The starting design is an antibody Fv modelled against a largely helical face of a DUF6293 domain-containing protein from a Micrarchaeota archaeon. Every structure and every change in binding described here is a computational prediction, with no measurement behind it.

Target: MEFLFRKEPAKVLLFLKGRDSAYLSEIARETGTTYVYVTNYISVLEKKGMVSVESEGKKKMVKLTEKGKDISAHVEEIRRRVE

Starting design: VH: EVQLVQSGAEVKKPGASVKVSCKASGYTFTDYSIYWVRQAPGQGLEWIGEILILLGVINFNEKFKSRATLTVDTSTSTAYLELSSLRSEDTAVYYCARDGDDDYWGQGTLVTVSS VL: DIQMTQSPSSLSASVGDRVTITCKASQNIDEIVAWFQQKPGKAPKGLIRSFGELESGVPSRFSGSGSGTDFTLTISSLQPEDFATYYCQQGYNYPRTFGQGTKVEIK

Co-folded model of the target and the binder:
């Protein structure tokens, strides 16, 4: 769980909080995180029930679940208070 | 500045193992993945595998999965590739590289496997 | 495994020439291609990462383009230090794979 506050994981999580949904390649592009890292991190979040992944043609669409939205809001608030 | 410094050249016999080290400095070691690539003499580049240190995730090229081990020691900021059951075809320069914002590579480690 | 096929395997060019190297993926890899330069006896050096972005310190004469299966590295005006072997790499699916390389030589 501490990894949620680390640079790359936090950037991905907070990017998703600001959007309805995003493709894996969009997440990589907009956060400056490598595609490989994004796919592995999203898989970890999916296993924890924080995101859902749906196929849309040949691309995969990522959305925060209600659990993911709640956790993202707490991560954002903690970062704001310590920054 | 970011640096990846690898261990020295190795000469091994078929059937032995080799362990190559890659010491990182100049950045937060756990924030980035380390991947390994090899290059046989006069040949192209071949990806071996990677370790995403923070996530605790290791991914291998299936070709190496049964013989390769990737580990890290976070206290020394050092990544390791161990390759067992060596064959002459494993003769190559082995590189570590950091994946991330910018590209950084170790200087390479020549591993020679000969009878 | 996704195959990356580079063209040409080698080429001869003069300083000042425009050089184009292509790389074809065996399946769609979106824009998840990187380009590397390697000089003899040296580690590869990243030039272009995914989405056509230049690595830090890479001259603007290098550019990467393409999406889907067809990708291009362009050197708009070849310089003496650009004679090297160039590799494309996909990072879309495991294992990551490289093209076979394109050697750029002095004409």
């Amino acid at each position: 769980m501490e990894f949620l506050f680390r640079k790359e994981p936090a950037k991905v999580l907070l990017f998703l909080k600001g959007r309805d949904s995003a493709y894996l390649s969009e997440i990589a592009r907009e956060t400056g995180t490598t595609y490989v890292y994004v796919t592995n991190y999203i898989s970890v979040l999916e296993k924890k029930g924080m995101v859902s992944v749906e196929s849309e043609g040949k691309k995969k669409m990522v959305k925060l679940t209600e659990k993911g939205k709640d956790i993202s809001a707490h991560v954002e608030e903690i970062r704001r208070r310590v920054e | 500045e970011v640096q990846l410094v690898q261990s020295g050249a190795e000469v091994k016999k078929p059937g032995a193992s080799v362990k190559v080290s890659c010491k990182a400095s100049g950045y937060t070691f756990t924030d980035y993945s380390i991947y390994w690539v090899r290059q046989a003499p006069g040949q192209g580049l071949e990806w071996i595998g990677e370790i995403l240190i923070l996530l605790g995730v290791i991914n291998f090229n299936e070709k190496f999965k049964s013989r390769a081990t990737l580990t890290v020691d976070t206290s020394t900021s050092t990544a390791y590739l161990e390759l067992s059951s060596l064959r002459s075809e494993d003769t190559a320069v082995y590189y570590c590289a950091r994946d991330g914002d910018d590209d950084y590579w170790g200087q390479g480690t020549l591993v020679t496997v000969s009878s | 495994d996704i195959q990356m096929t580079q063209s040409p395997s080698s080429l001869s060019a003069s300083v000042g020439d425009r050089v184009t190297i292509t790389c074809k993926a065996s399946q769609n890899i979106d824009e998840i291609v990187a380009w590397f330069q390697q000089k003899p006896g040296k580690a590869p050096k990243g030039l272009i990462r995914s989405f056509g972005e230049l690595e830090s310190g890479v001259p603007s004469r290098f550019s990467g383009s393409g999406s889907g299966t067809d990708f291009t590295l362009t050197i708009s005006s070849l310089q003496p230090e650009d004679f090297a072997t160039y590799y494309c790499q996909q990072g879309y699916n495991y294992p990551r794979t490289f093209g076979q390389g394109t050697k750029v030589e002095i004409k």

Binder residues are marked HC (heavy chain) or LC (light chain), unmarked residues are the target's, and numbering is sequential along each chain. HC L52, L54 and L55 cover a patch formed by target F3, R6, P9, Y37, N40 and Y41. The LC lies over target S25, A28, R29, Y35 and V36. Salt bridges link HC D31 to R6, HC D101 to K7 and LC E31 to R29. Each step is compared with the reference, the best design so far.

What happens with L to M at HC position 54 and F to D at LC position 51?

Prediction: The pair is strongly disfavored by the calculation, which finds no reliable binding mode. HC L54 rests against F3, R6 and P9 in the reference, while LC F51 covers S25, A28 and R29. Trading that ring for a small acid probably sacrifices packing, though either substitution could be responsible.

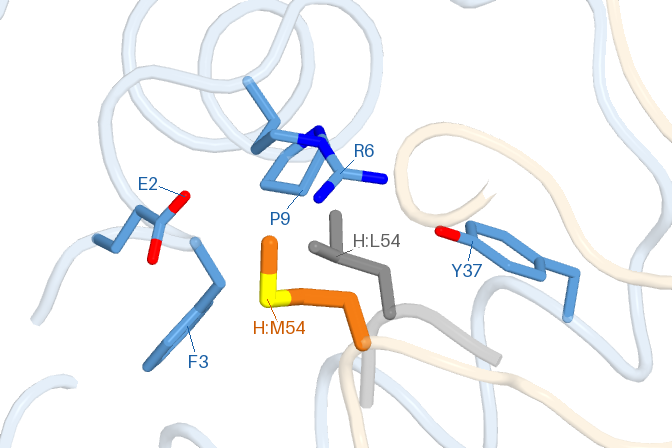
L to M at HC position 54, with the old side chain gray, the new one orange, and target E2, F3, R6, P9 and Y37 blue. Dashes in these pictures mark polar contacts in a single prediction; some don't hold up in repeat predictions, and the text doesn't count them.

How about G to S at HC position 100 with E to R at LC position 53?

Prediction: This design comes out ahead and becomes the reference. LC E53 has no stable partner, whereas the arginine lies along R29 and hydrogen-bonds to its backbone. HC position 100 only grazes T34 either way, and a close approach between the negative charges of HC D101 and target E8 disappears. The arginine's contacts are a plausible explanation, but the substitutions are not tested separately.

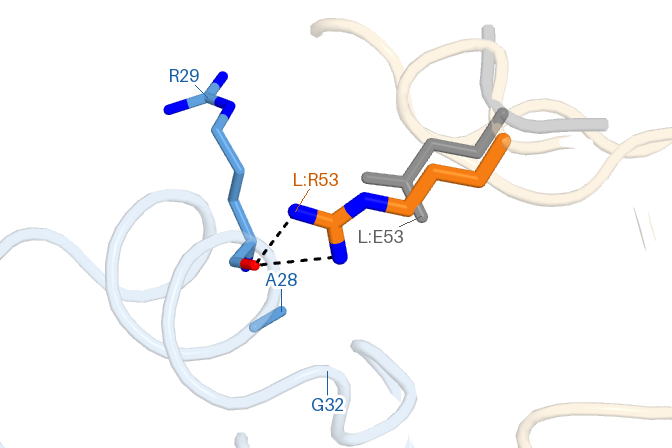
E to R at LC position 53, with target A28, R29 and G32.

What does D to Y at HC position 31 do?

Prediction: Computed binding is sharply reduced, and the complex cannot be modelled with confidence. Tyrosine cannot reproduce the aspartate's salt bridge to R6, suggesting that this charge pair is an anchor.

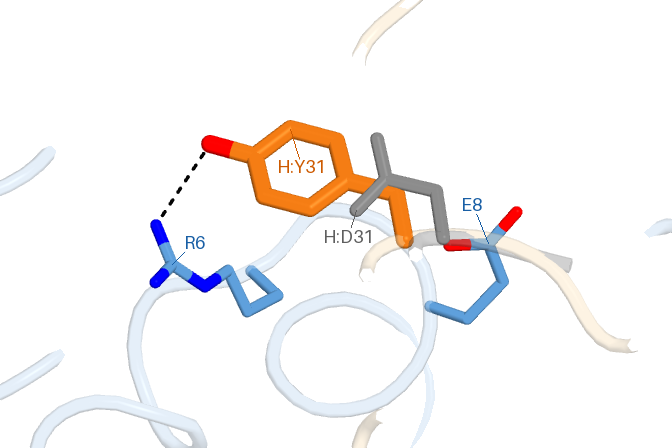
D to Y at HC position 31, with target R6 and E8.

And L to G at HC position 54 with R to E at LC position 96?

Prediction: The variant falls far behind, with no dependable placement on the target. Glycine removes the side chain that meets F3, R6 and P9, while glutamate reverses the charge beside nonpolar V36. Both could contribute.

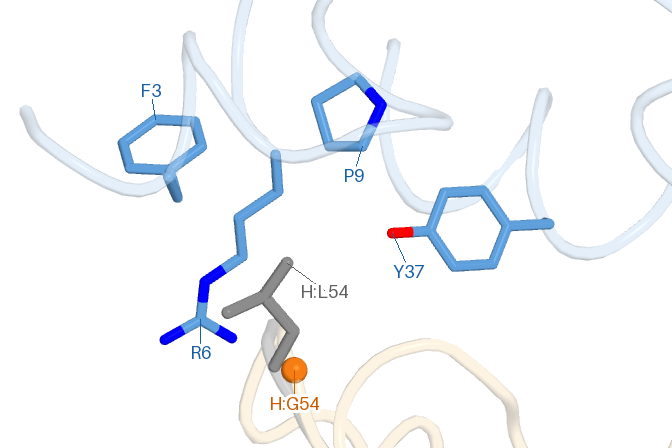
L to G at HC position 54, with target F3, R6, P9 and Y37.

What follows from E to R at LC position 31 and G to S at LC position 91?

Prediction: The calculation heavily disfavors this step and leaves the complex uncertain. The acid paired with R29 becomes a positive charge that may repel it. Serine also adds bulk where LC G91 skims Y35 and V36, so crowding is possible too.

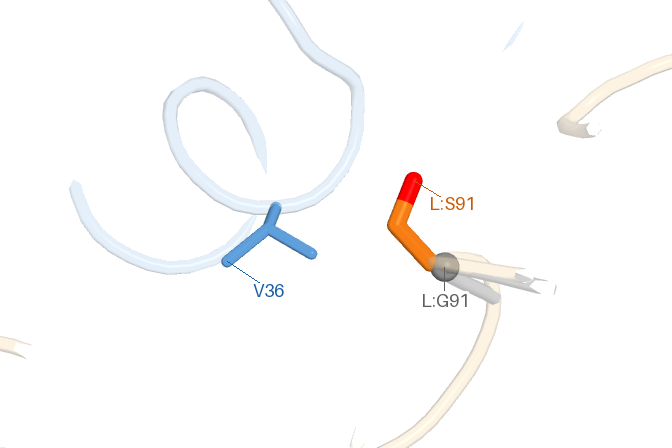
G to S at LC position 91, with target V36.

How do L to H at HC position 52 and S to D at HC position 100 fare?

Prediction: They come out behind. Histidine keeps the leucine's contact with Y37 but loses N40. HC D100 gains a hydrogen bond to T34 and touches Y37, and LC D30 settles against S25. These additions may not repay the cost of partly burying more polar side chains.

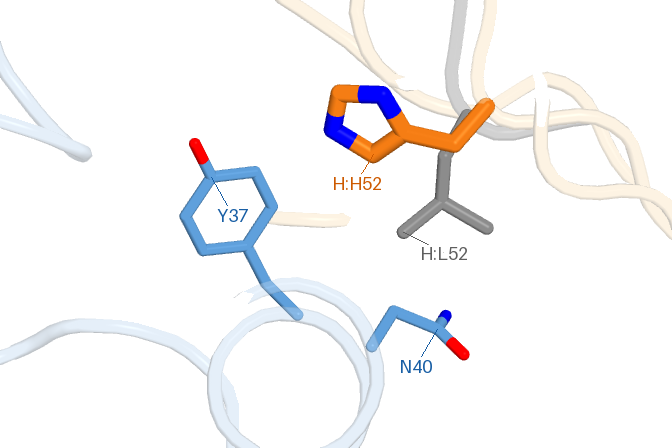
L to H at HC position 52, with target Y37 and N40.

What about L to I at HC position 54?

Prediction: Modelled binding is essentially unchanged, so leucine stays. Isoleucine holds on to F3 and R6 but gives up P9, which suggests that the proline contact is dispensable.

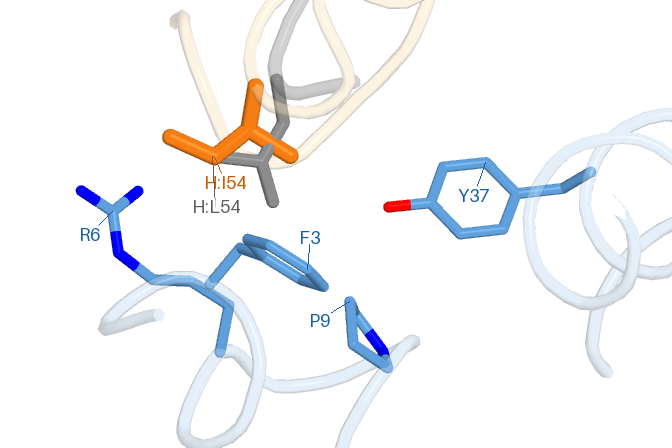
L to I at HC position 54, with target F3, R6, P9 and Y37.

What is the effect of E to Q at HC position 50?

Prediction: The substitution is disfavored. Both side chains only brush V36 and N40, so the contacts do not explain the loss. The negative charge may matter indirectly.

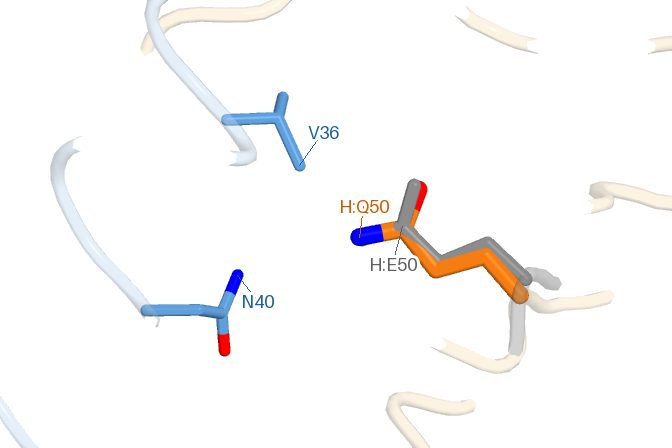
E to Q at HC position 50, with target V36 and N40.

Where does N to F at LC position 28 lead?

Prediction: Computed binding is improved, and the phenylalanine joins the reference. Asparagine makes no lasting contact, but the ring leans against K58 and K59. Lysine carries its charge on a long hydrocarbon stem, which probably gives the ring a useful nonpolar surface. The gain comes even though LC R53 loses its packing against R29.

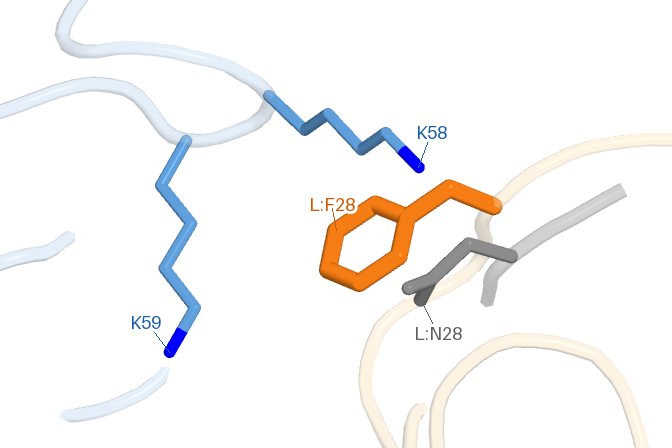
N to F at LC position 28, with target K58 and K59.

What if F to L at LC position 28 accompanies Y to L at LC position 94?

Prediction: This step comes out behind. Neither leucine engages the target steadily, so the packing against K58 and K59 and the hydrogen bond from LC Y94 to N40 vanish. Leucine may lack the reach of the rings, and renewed packing between LC R53 and R29 does not make up the difference.

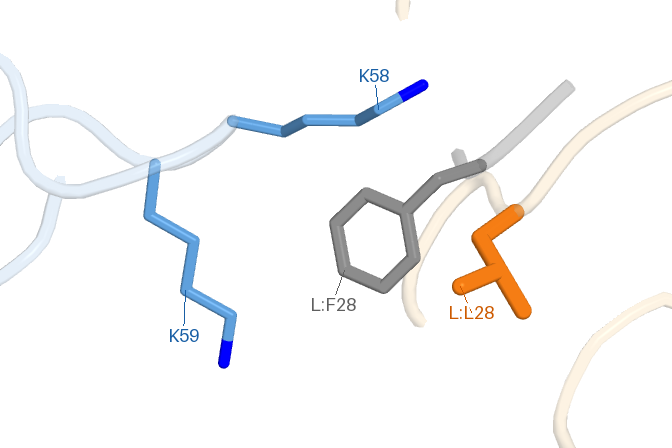
F to L at LC position 28, with target K58 and K59.

How does the design respond to D to N at LC position 30 and Y to E at LC position 92?

Prediction: Expected binding is greatly reduced, and no convincing complex emerges. In the reference, LC D30 hydrogen-bonds to S25 and forms a salt bridge with K59, while LC Y92 meets Y35 and bonds to the K58 backbone. Losing the charge, the ring or both could explain the drop.

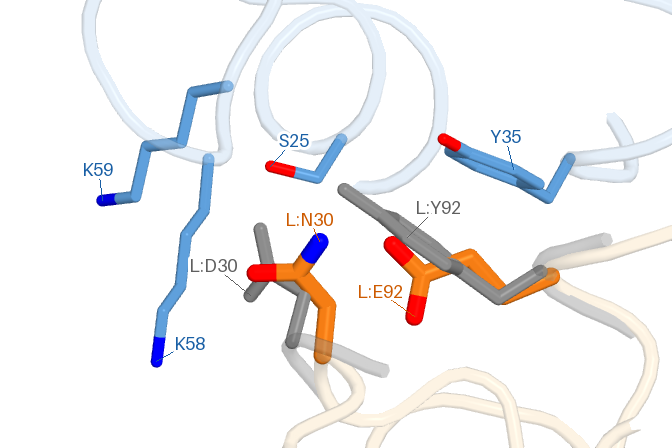
Y to E at LC position 92 and D to N at LC position 30, with target S25, Y35, K58 and K59.

What comes of D to S at HC position 99 with R to G at LC position 49?

Prediction: The calculation disfavors the pair. HC D99 sits against T34 and hydrogen-bonds to it, whereas serine hardly reaches it. LC R49, a framework residue, loses its own faint contact with T34, and LC Y94 replaces LC R96 against V36. A looser fit around T34 is a likely cause.

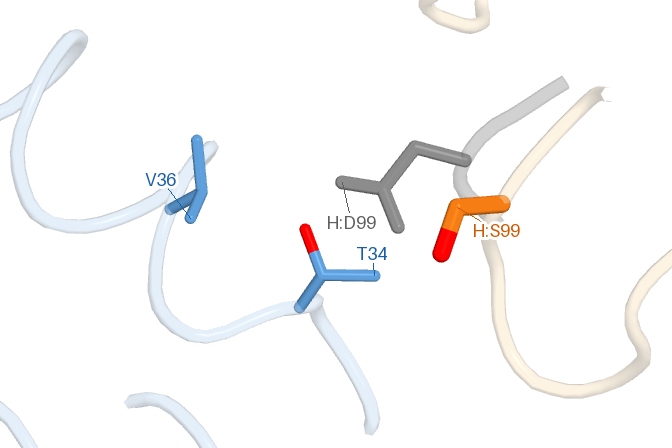
D to S at HC position 99, with target T34 and V36.

And D to E at LC position 30?

Prediction: The designs come out about level, and the reference keeps aspartate. Glutamate preserves the S25 hydrogen bond and K59 salt bridge, and its added packing against K59 brings no clear benefit.

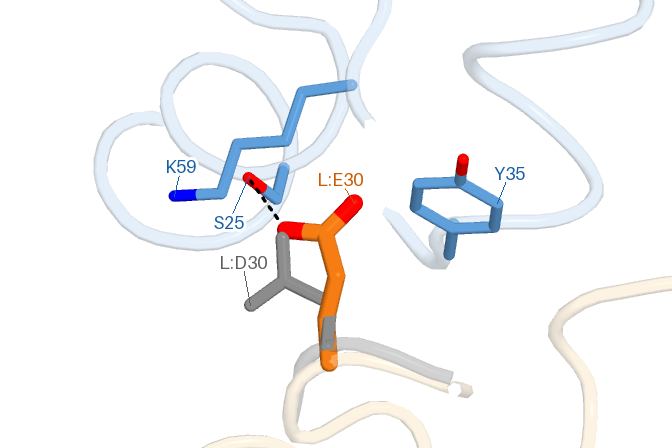
D to E at LC position 30, with target S25, Y35 and K59.

What about D to Y at LC position 30 with Y to L at LC position 94?

Prediction: This variant lands far behind. LC Y30 touches S25 and K59 without the hydrogen bond or salt bridge, and LC L94 meets V36 instead of bonding to N40. LC F28 also loses K58, and LC F51 loses S25. Simple packing appears to be a poor replacement for these polar interactions.

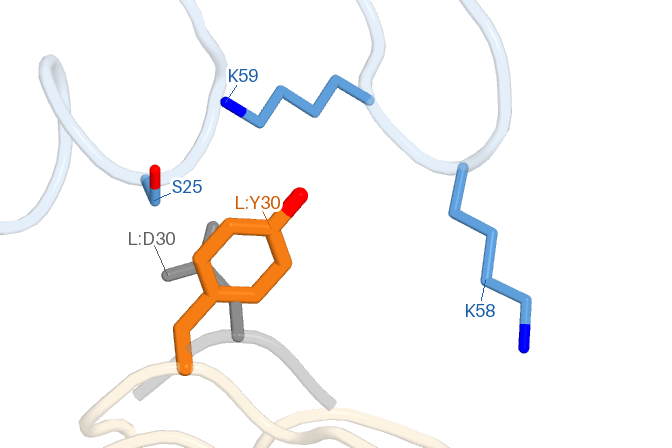
D to Y at LC position 30, with target S25, K58 and K59.

How do L to E at HC position 54 and F to Y at LC position 28 perform?

Prediction: Modelled binding is reduced. Glutamate gains a salt bridge to R6 but abandons F3 and P9, while tyrosine keeps K58 and loses K59. LC R53 again lies along R29. The lost nonpolar contacts seem to outweigh the gains.

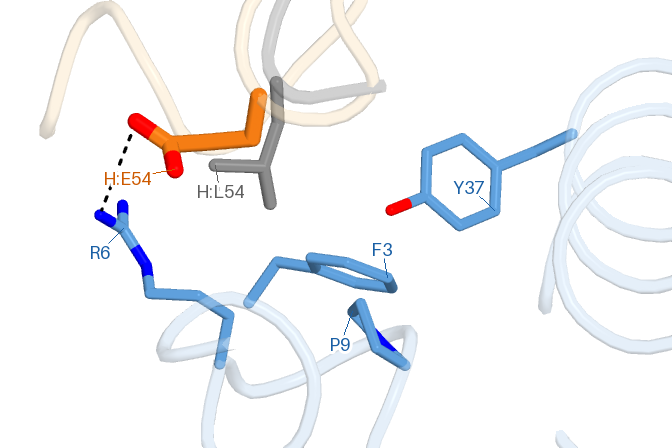
L to E at HC position 54, with target F3, R6, P9 and Y37.

What happens with T to I at HC position 30 and R to Y at LC position 96?

Prediction: The pair is favored by the calculation, and both substitutions are kept. Isoleucine gives up the threonine's hydrogen bond to R6, tyrosine contacts V36 just as arginine does, and LC Y94 loses its bond to N40. The contacts alone do not explain the gain, though a neutral ring may suit valine better than a charge does.

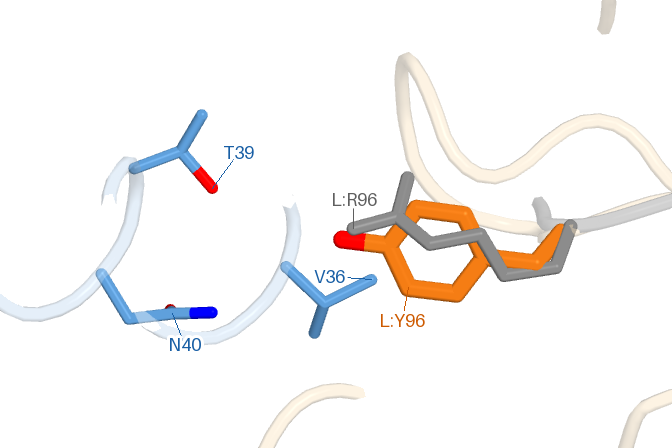
R to Y at LC position 96, with target V36, T39 and N40.

That design is the best overall and comes out far ahead of the start in the prediction, with a confidently modelled interface. It carries HC I30 and S100 together with LC F28, R53 and Y96.

Final design: VH: EVQLVQSGAEVKKPGASVKVSCKASGYTFIDYSIYWVRQAPGQGLEWIGEILILLGVINFNEKFKSRATLTVDTSTSTAYLELSSLRSEDTAVYYCARDSDDDYWGQGTLVTVSS VL: DIQMTQSPSSLSASVGDRVTITCKASQFIDEIVAWFQQKPGKAPKGLIRSFGRLESGVPSRFSGSGSGTDFTLTISSLQPEDFATYYCQQGYNYPYTFGQGTKVEIK

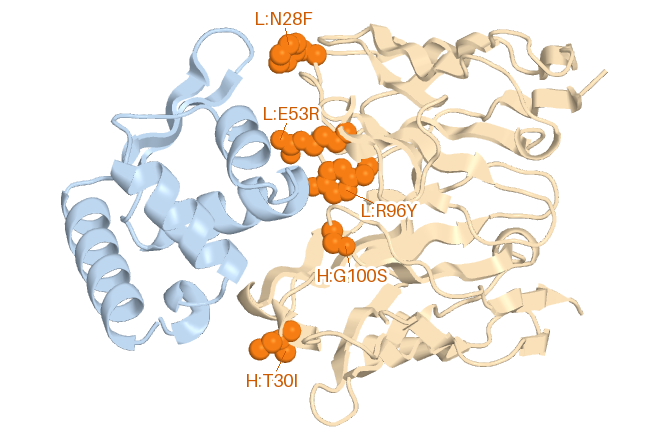
The final complex, with the target pale blue, the binder pale orange and side chains that differ from the start as orange spheres.

The predictions favor acids facing this target's basic residues: HC D31 at R6, LC E31 at R29, and either D or E at LC position 30 for K59 and S25. They also favor keeping HC E50 and the hydrogen bond from HC D99 to T34.

The nonpolar contacts come from HC L52 and L55 around Y37, L or I at HC position 54 against F3, and aromatic LC F51, Y92 and Y96 against A28, Y35 and V36, respectively. LC F28 extends the interface to K58 and K59, and LC R53 reaches the R29 backbone.

The evidence is cleanest for HC D31, HC E50 and LC F28, since most other preferences rest on paired substitutions. Within that limit, the calculations argue against neutralizing or reversing the interface acids, making the HC leucines polar, and replacing the LC rings with acids or smaller side chains.